Interviewer: What surface of the target does this binder cover?

Designer: A helical face carrying several glutamates, the end of a second helix, and neighbouring loops on YciH, a bacterial stress response translation initiation inhibitor. The binder is a nanobody that reaches this surface with all three CDR loops. Every structure and effect on binding here comes from computer prediction, not measurement.

Interviewer: Here are the sequences, each numbered straight through, without an antibody numbering scheme.

Target: MASRTVYSTAHGRICPRCGWPDANCQCSSNRPANEPLPSRIVAKLRMEKKGRGGKMVTVIDGLPRNDEFLKELAHELKRSCGTGGTVIGGGIELRGDLRDRLREVLAQKGFTVKG

Starting nanobody: QVQLQESGGGLVMTGGSLRLSCAVSGRSDDVIYMAWFRQAPGKEREFVSGMRAITGRTYSADSVKDRFTISRDKTKNTVYLQMNSLKPEDTAVYYCAASTKFINSPLSDEEAYDYWGQGTQVTVSS

Computed backbone of the complex, before any changes:
Amino acid sequence: MASRTVYSTAHGRICPRCGWPDANCQCSSNRPANEPLPSRIVAKLRMEKKGRGGKMVTVIDGLPRNDEFLKELAHELKRSCGTGGTVIGGGIELRGDLRDRLREVLAQKGFTVKG
Amino acid sequence: QVQLQESGGGLVMTGGSLRLSCAVSGRSDDVIYMAWFRQAPGKEREFVSGMRAITGRTYSADSVKDRFTISRDKTKNTVYLQMNSLKPEDTAVYYCAASTKFINSPLSDEEAYDYWGQGTQVTVSS
Repeated sequence: MASRTVYSTAHGRICPRCGWPDANCQCSSNRPANEPLPSRIVAKLRMEKKGRGGKMVTVIDGLPRNDEFLKELAHELKRSCGTGGTVIGGGIELRGDLRDRLREVLAQKGFTVKG
Repeated sequence: QVQLQESGGGLVMTGGSLRLSCAVSGRSDDVIYMAWFRQAPGKEREFVSGMRAITGRTYSADSVKDRFTISRDKTKNTVYLQMNSLKPEDTAVYYCAASTKFINSPLSDEEAYDYWGQGTQVTVSS
């Protein structure tokens, strides 16, 4: 029965690759493998220069390599910060120096933020 | 800052259908996860079905996954629960729930959601 039993303090009943409950997991279909979602996520902020013009980007590291999670977070951060960006492996890259804004937004979204 | 109001509950015969609605207002663009829970008399509240607001991916408890479908109308800021092939065991108060946070708990868990509606009664009779 899919009830409270899909809950687990260890998150063992949630598929660590796709984030769906194990009973509804679609990992055997054409879906990419995903890192398990930990109970606590620490987002690490840093600045980089990109391209020949040295344009500033803010990079958010320390994120689980979970495709759906990263897609959702990138979408939300681009909306909240009004800028462009992309997922890069286990991180997200946003145009501009957004560290102050991101500390506020990420804290509101439930992350611990360093950087 | 997010407000949820359920509607559409009522009395229905076994085998019948109902569609519940959840109007989402306030800072509705901040919602990341949405779900329906239910609580039968004398029982703990349990997860029914949920949806990731950004990707649209849905998930449901095994007991309802072939009968209930969660969906959303983005233009109306409304989340639905289509309930088919209803059984007396589906009798419960149904709650709409939402989260504005990227959470560190299973999405089927009550603790994953920071906003709740007041509930709507569904009664399935023989």

Take R57I+P106Y. The binder's Arg57, in CDR2, forms a salt bridge with the target's Glu68, and Pro106, in CDR3, rests on the target's Ile14. How does this mutant rank against the start?

Designer: Below it in predicted binding, so the start remains the running best. Ile57 only grazes Glu68, and Tyr106 finds no lasting partner. The binder's Arg52 also loses its salt bridge to Glu68. Leaving that carboxylate without either arginine is a plausible cost, but the two changes can't be separated.

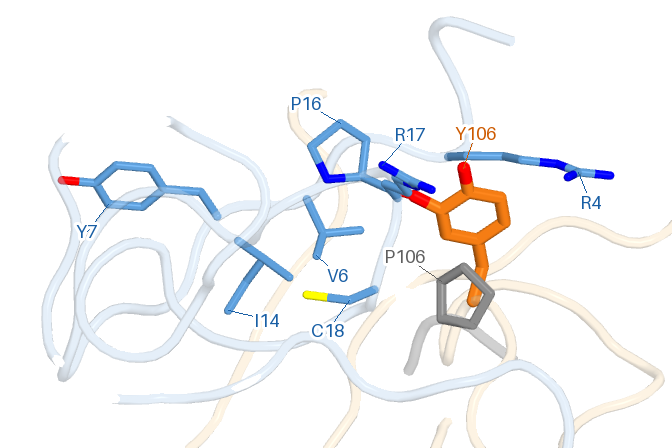
P106Y, with the old side chain in gray, the new one in orange, and target residues including Val6, Ile14 and Pro16 in blue. Here and below, any dashes link polar atoms that lie close in one sampled model; the description keeps to bonds found in a majority of the models.

Interviewer: In CDR1, Asp29 brushes the target's Glu76 and Arg79, while Ile54 in CDR2 lies against the target's Glu72 and His75. Does D29S+I54S weaken the interaction?

Designer: Yes, severely in the prediction, which no longer places the binder with confidence. Serine probably covers less of the helix than isoleucine, though either change could be responsible.

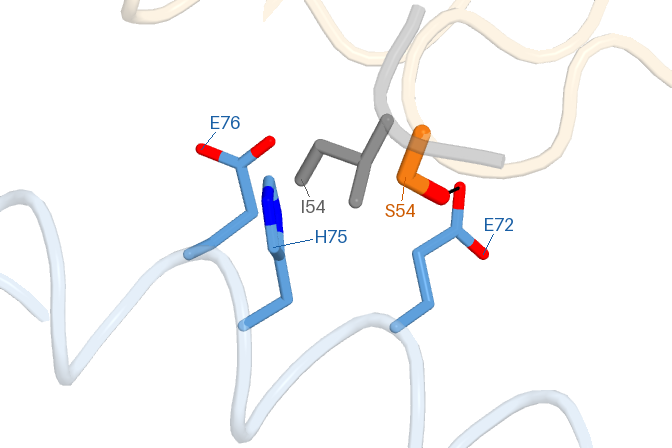
I54S beside the target's Glu72, His75 and Glu76.

Interviewer: True or false: R57E alone, replacing the arginine paired with the target's Glu68, would cost binding.

Designer: True, the predicted loss is large, and no reliable binding arrangement emerges. The likely reason is that an attraction becomes a repulsion between two carboxylates.

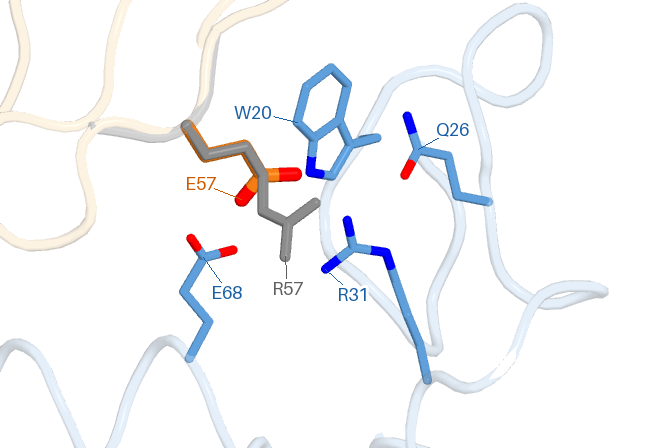
R57E laid onto the earlier design's pose, with the target's Trp20, Gln26, Arg31 and Glu68.

Interviewer: Ser105 in CDR3 has no consistent contact with the target. Where does S105V rank?

Designer: Above the start in predicted binding, and it becomes the running best. Valine itself only skims the target's Ser39, but the binder shifts and its Asn104 gains a backbone-to-backbone hydrogen bond with Ser39. Meanwhile, its Asp30 loses a backbone hydrogen bond to the target's Lys109. The benefit may come from how the loop sits.

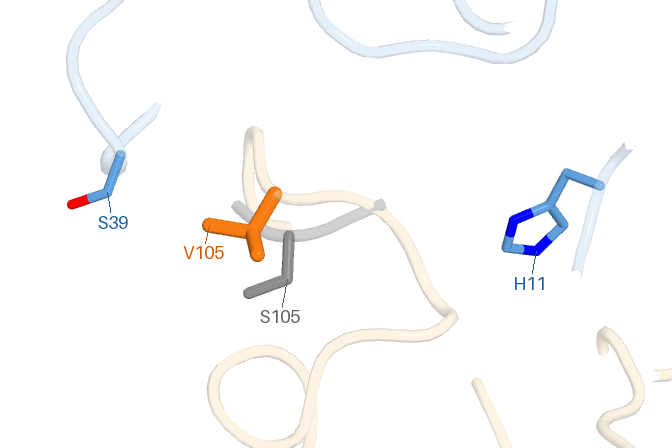
S105V with the target's His11 and Ser39.

Interviewer: With Val105 in place, Asp30 in CDR1 forms a salt bridge with the target's Arg79 but sits near the like-charged Glu76. Does D30T weaken the interaction?

Designer: Yes, the model weakens it greatly. The binder moves, Thr30 and Thr100 make backbone hydrogen bonds to the target's Lys109, and the binder's Asp29 takes over the bridge to Arg79. The Asn104 backbone bond to Ser39 disappears. Apparently, easing the repulsion doesn't make up for disturbing the original arrangement.

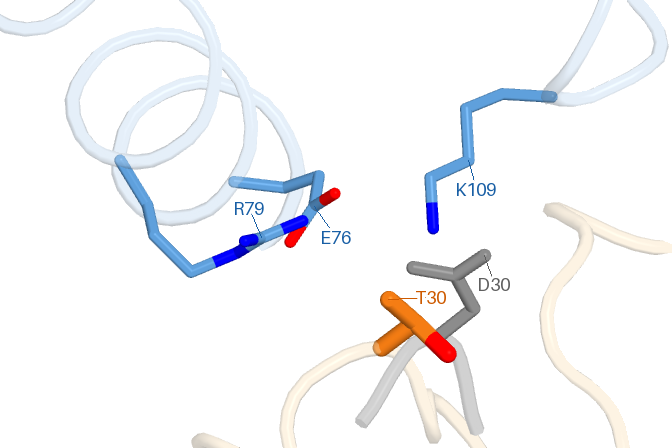
D30T among the target's Glu76, Arg79 and Lys109.

Interviewer: Phe102 in CDR3 nestles among the target's Phe69, Glu72, Leu73, Glu76, Lys109 and Phe111, and pairs backbones with Lys109. Leu107, in the same loop, has no stable contact. True or false: F102Y+L107N would cost binding.

Designer: True, predicted binding drops sharply, with no trustworthy placement. A hydroxyl may be unwelcome in that largely nonpolar pocket, but this pair doesn't isolate it.

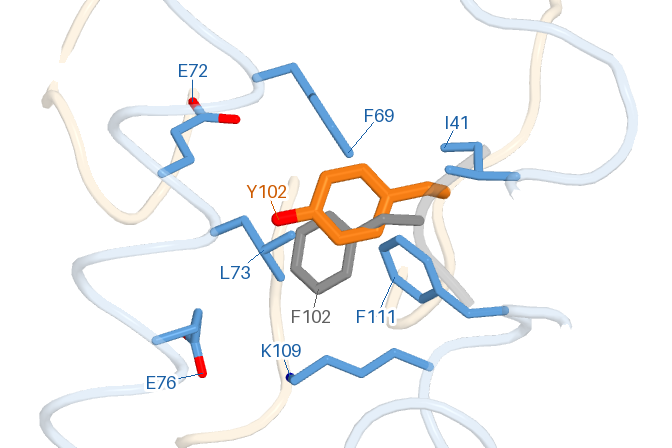
F102Y surrounded by target residues including Phe69, Leu73 and Phe111.

Interviewer: Thr55 in CDR2 hydrogen-bonds to the target's Glu68 and leans on both Glu68 and Glu72. How does T55P compare with the running best?

Designer: It is predicted far below, and the complex becomes uncertain. Proline has neither a hydroxyl nor a backbone NH to donate a hydrogen bond, and its ring may distort the loop.

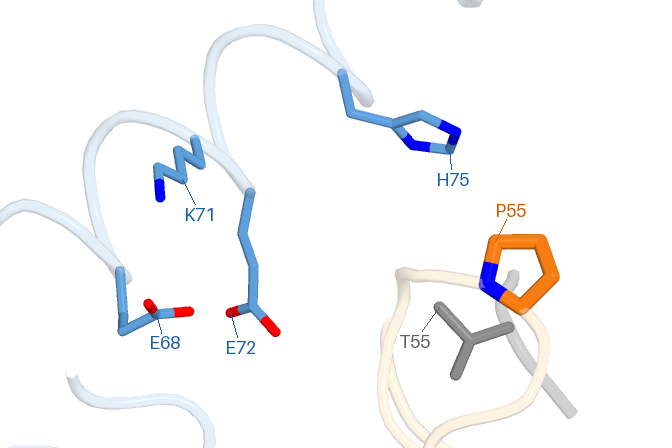
T55P near the target's Glu68, Lys71, Glu72 and His75.

Interviewer: Does L107G, at that CDR3 leucine without a regular target partner, weaken the interaction?

Designer: Yes, by a wide margin in the model. Gly107 lightly touches the target's Gly19 and Trp20. As the binder shifts, Asp30 and Thr100 gain backbone bonds to Lys109, but Lys101 leaves the target's Gly110, and Asn104 loses its hold on the target's Ser39 and Ile41. Leucine may support the loop's shape, which flexible glycine would do poorly.

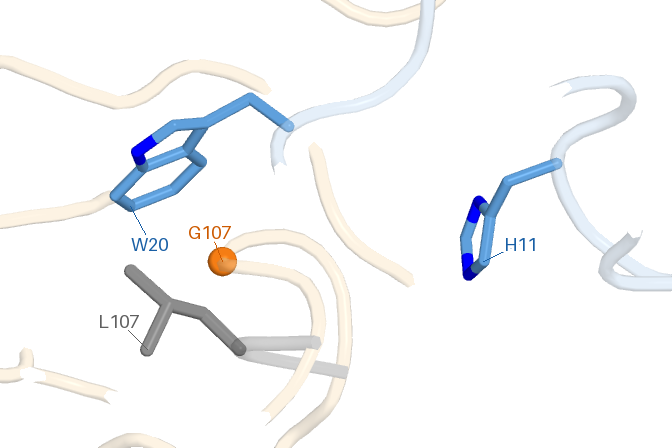
L107G with the target's His11 and Trp20.

Interviewer: The binder's Glu111, also in CDR3, makes no sustained target contact. True or false: E111Q would cost binding.

Designer: True, and the computed loss is large. Glutamine makes no lasting contact either, yet the binder shifts. Asp30 regains its bond to Lys109, while Lys101 comes off Gly110 and Asn104 loses hydrogen bonds to the target's Pro38 and Ser39. The contacts don't explain why this charge matters.

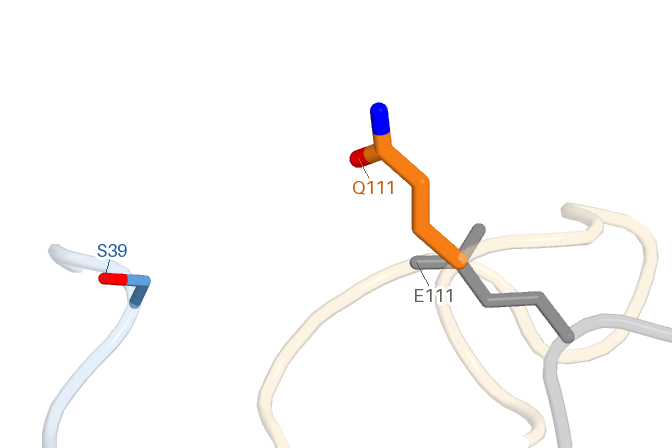
E111Q with the target's Ser39.

Interviewer: Arg52 in CDR2 forms salt bridges with the target's Glu68 and Glu72, and Phe102 fills the pocket by Phe69 and Leu73. Where does R52Y+F102T rank?

Designer: Far below the running best in the prediction, with no credible docked position. Tyrosine lacks the positive charge, and threonine is probably too small for the pocket. Either could account for it.

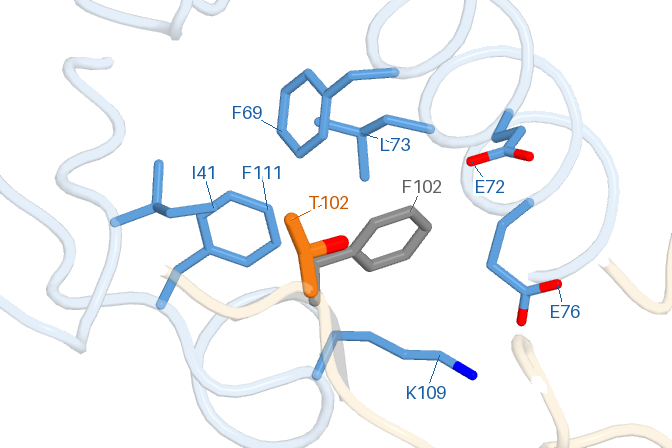
F102T laid onto the earlier design's pose, with target residues including Phe69, Leu73 and Phe111.

Interviewer: R57Q puts a neutral, polar side chain in place of the arginine bridging to the target's Glu68. Does it weaken the interaction?

Designer: Yes, predicted binding falls, though less than with glutamate there. Gln57 scarcely reaches Glu68, the binder shifts, and Thr55 stops packing against that glutamate. This suggests polarity can't stand in for arginine's charge and reach.

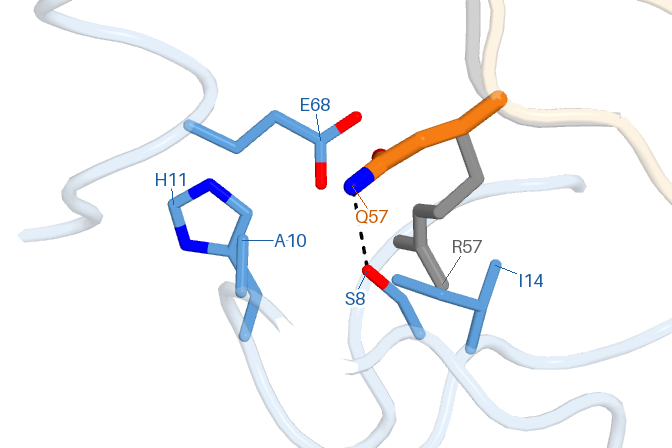
R57Q, with the old binder laid onto the new pose, and target residues including His11, Ile14 and Glu68.

Interviewer: True or false: F102Y by itself, at the ring enclosed by the target's Phe69, Leu73 and Phe111, would cost binding.

Designer: True, the expected loss is severe, and the binder has no convincing position. So the added hydroxyl is enough without L107N. The pocket presumably lacks either room or a hydrogen-bonding partner for it.

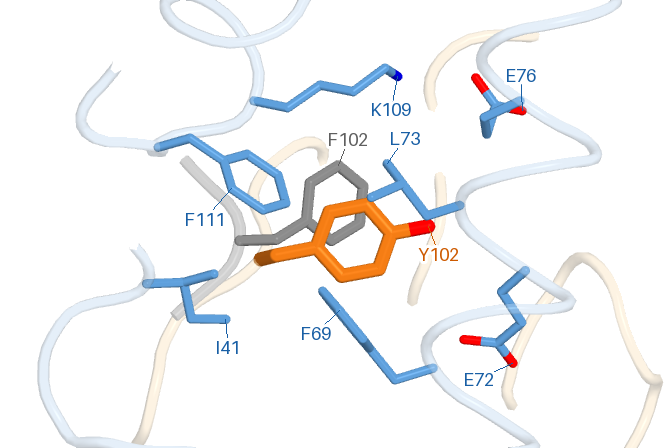
F102Y with the target's Ile41, Phe69, Glu72, Leu73, Glu76, Lys109 and Phe111.

Interviewer: In the running best, Ile54 lies across the target's Glu72, His75 and Glu76. How does I54W rank?

Designer: Lower in predicted binding. Tryptophan packs against the target's Lys71, Glu72 and His75 and hydrogen-bonds to His75. The binder shifts, bringing Pro106 onto the target's Ile14 and Ser108 onto its His11, but pulling Thr55 off Glu72. The bulky ring may unseat CDR2 despite the new contacts.

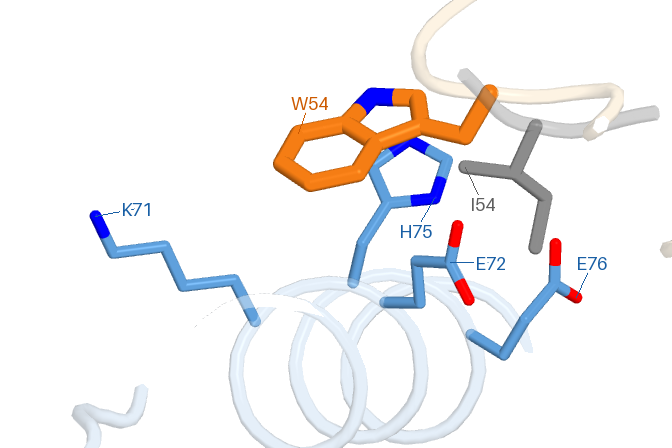
I54W against the target's Lys71, Glu72, His75 and Glu76.

Interviewer: In CDR3, Ile103 only brushes the target's Trp20, Ser39 and Ile41, and Val105 grazes Ser39. Does I103L+V105G weaken the interaction?

Designer: No, it is predicted to tighten, making this mutant the running best. Leu103 packs against the target's Arg40, Ile41 and Phe111, while Gly105 just touches Gly19. In the shifted complex, the binder's Asp29 rests on Arg79, Asp30 regains its backbone bond to Lys109, and Arg52 hydrogen-bonds to the backbone of the target's Cys18. Lys101 leaves Gly110, and Asn104 gives up its bonds to Pro38 and Ser39, so those seem dispensable here. Leucine may fit the nonpolar patch better, and glycine may let the loop adjust, but neither can be credited alone.

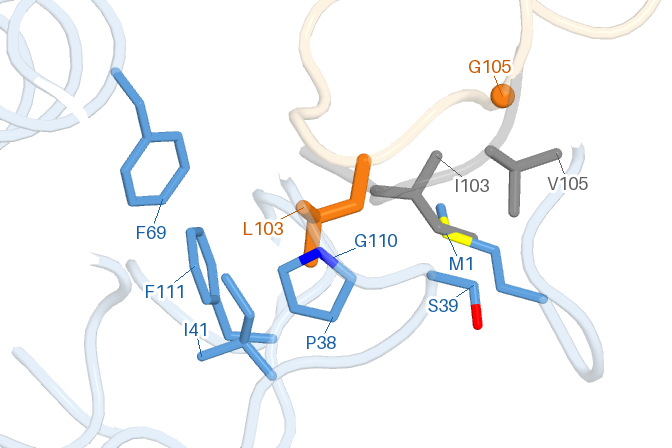
I103L+V105G with target residues including Ser39, Ile41, Phe69 and Phe111.

Interviewer: Asp29 now packs against the target's Arg79 with a backbone hydrogen bond, and Arg57 lies on Trp20 while bridging to Glu68. True or false: D29S+R57K would cost binding.

Designer: True, predicted binding falls a long way. Ser29 keeps the hydrogen bond and Lys57 the salt bridge, but both lose their packing. The binder moves, Arg52 also leaves Trp20, and Thr55 loses its grip on Glu68. Arginine's flat guanidinium may suit the tryptophan better than lysine's tip, although D29S could share the blame.

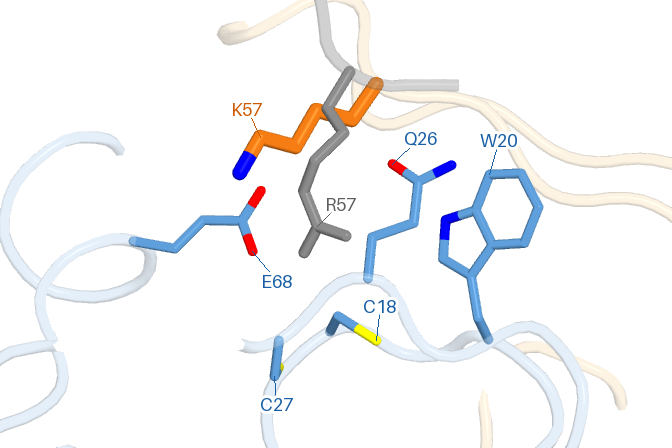
R57K with target residues including Cys18, Trp20 and Glu68.

Interviewer: Arg52 now bridges the target's Glu68 and Glu72, touches Trp20 and bonds to the Cys18 backbone. Where does R52Y alone rank?

Designer: Far below the running best, according to a prediction that can't settle on a pose. A neutral ring is unlikely to replace a group that serves two carboxylates and a backbone carbonyl.

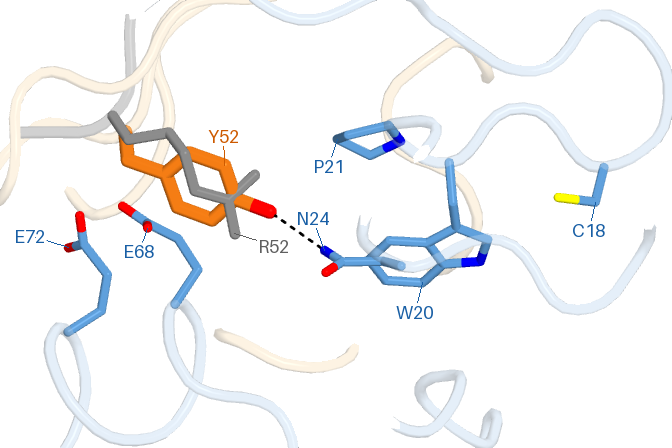
R52Y among target residues including Cys18, Trp20, Glu68 and Glu72.

Interviewer: Thr55 hydrogen-bonds to the target's Glu68 and packs against Glu68, Lys71 and Glu72. Does T55E weaken the interaction?

Designer: Yes, heavily in the model, leaving no dependable pose. Despite the nearby lysine, glutamate is probably repelled by the two acids, and like proline it removes threonine's hydroxyl.

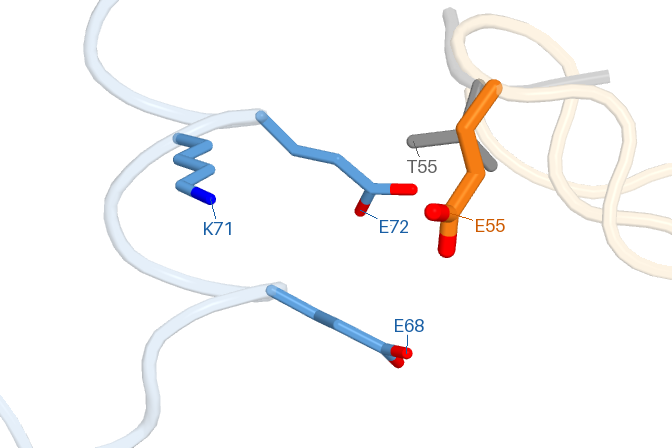
T55E next to the target's Glu68, Lys71 and Glu72.

Interviewer: Which design comes out best overall?

Designer: The one carrying I103L+S105G relative to the start, reached by way of Val105. Its predicted binding is far better than the start's, and its modelled interface is confident.

Its sequence is: QVQLQESGGGLVMTGGSLRLSCAVSGRSDDVIYMAWFRQAPGKEREFVSGMRAITGRTYSADSVKDRFTISRDKTKNTVYLQMNSLKPEDTAVYYCAASTKFLNGPLSDEEAYDYWGQGTQVTVSS

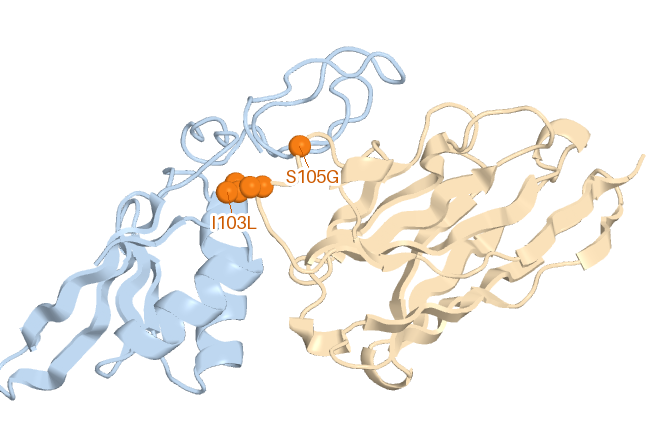
The whole final complex, with the target in pale blue, the binder in pale orange and the side chains that differ from the start as orange spheres.

Interviewer: What does this target want from a binder?

Designer: The predictions favor phenylalanine at binder position 102, in the pocket lined by the target's Phe69, Leu73 and Phe111. They favor arginines at 52 and 57, facing the acidic helix and Trp20, with threonine donating a hydrogen bond at 55 and a medium-sized nonpolar side chain at 54. Aspartate at 30 suits the target's Arg79. In CDR3, they prefer Leu103 against the target's Ile41 and Phe111, together with Gly105, and retaining Leu107 and Glu111.

They argue against acids facing the target's Glu68, giving up either arginine, tyrosine at 102, tryptophan at 54 and proline at 55. They also argue against assuming a residue is free to change just because it makes little contact with the target.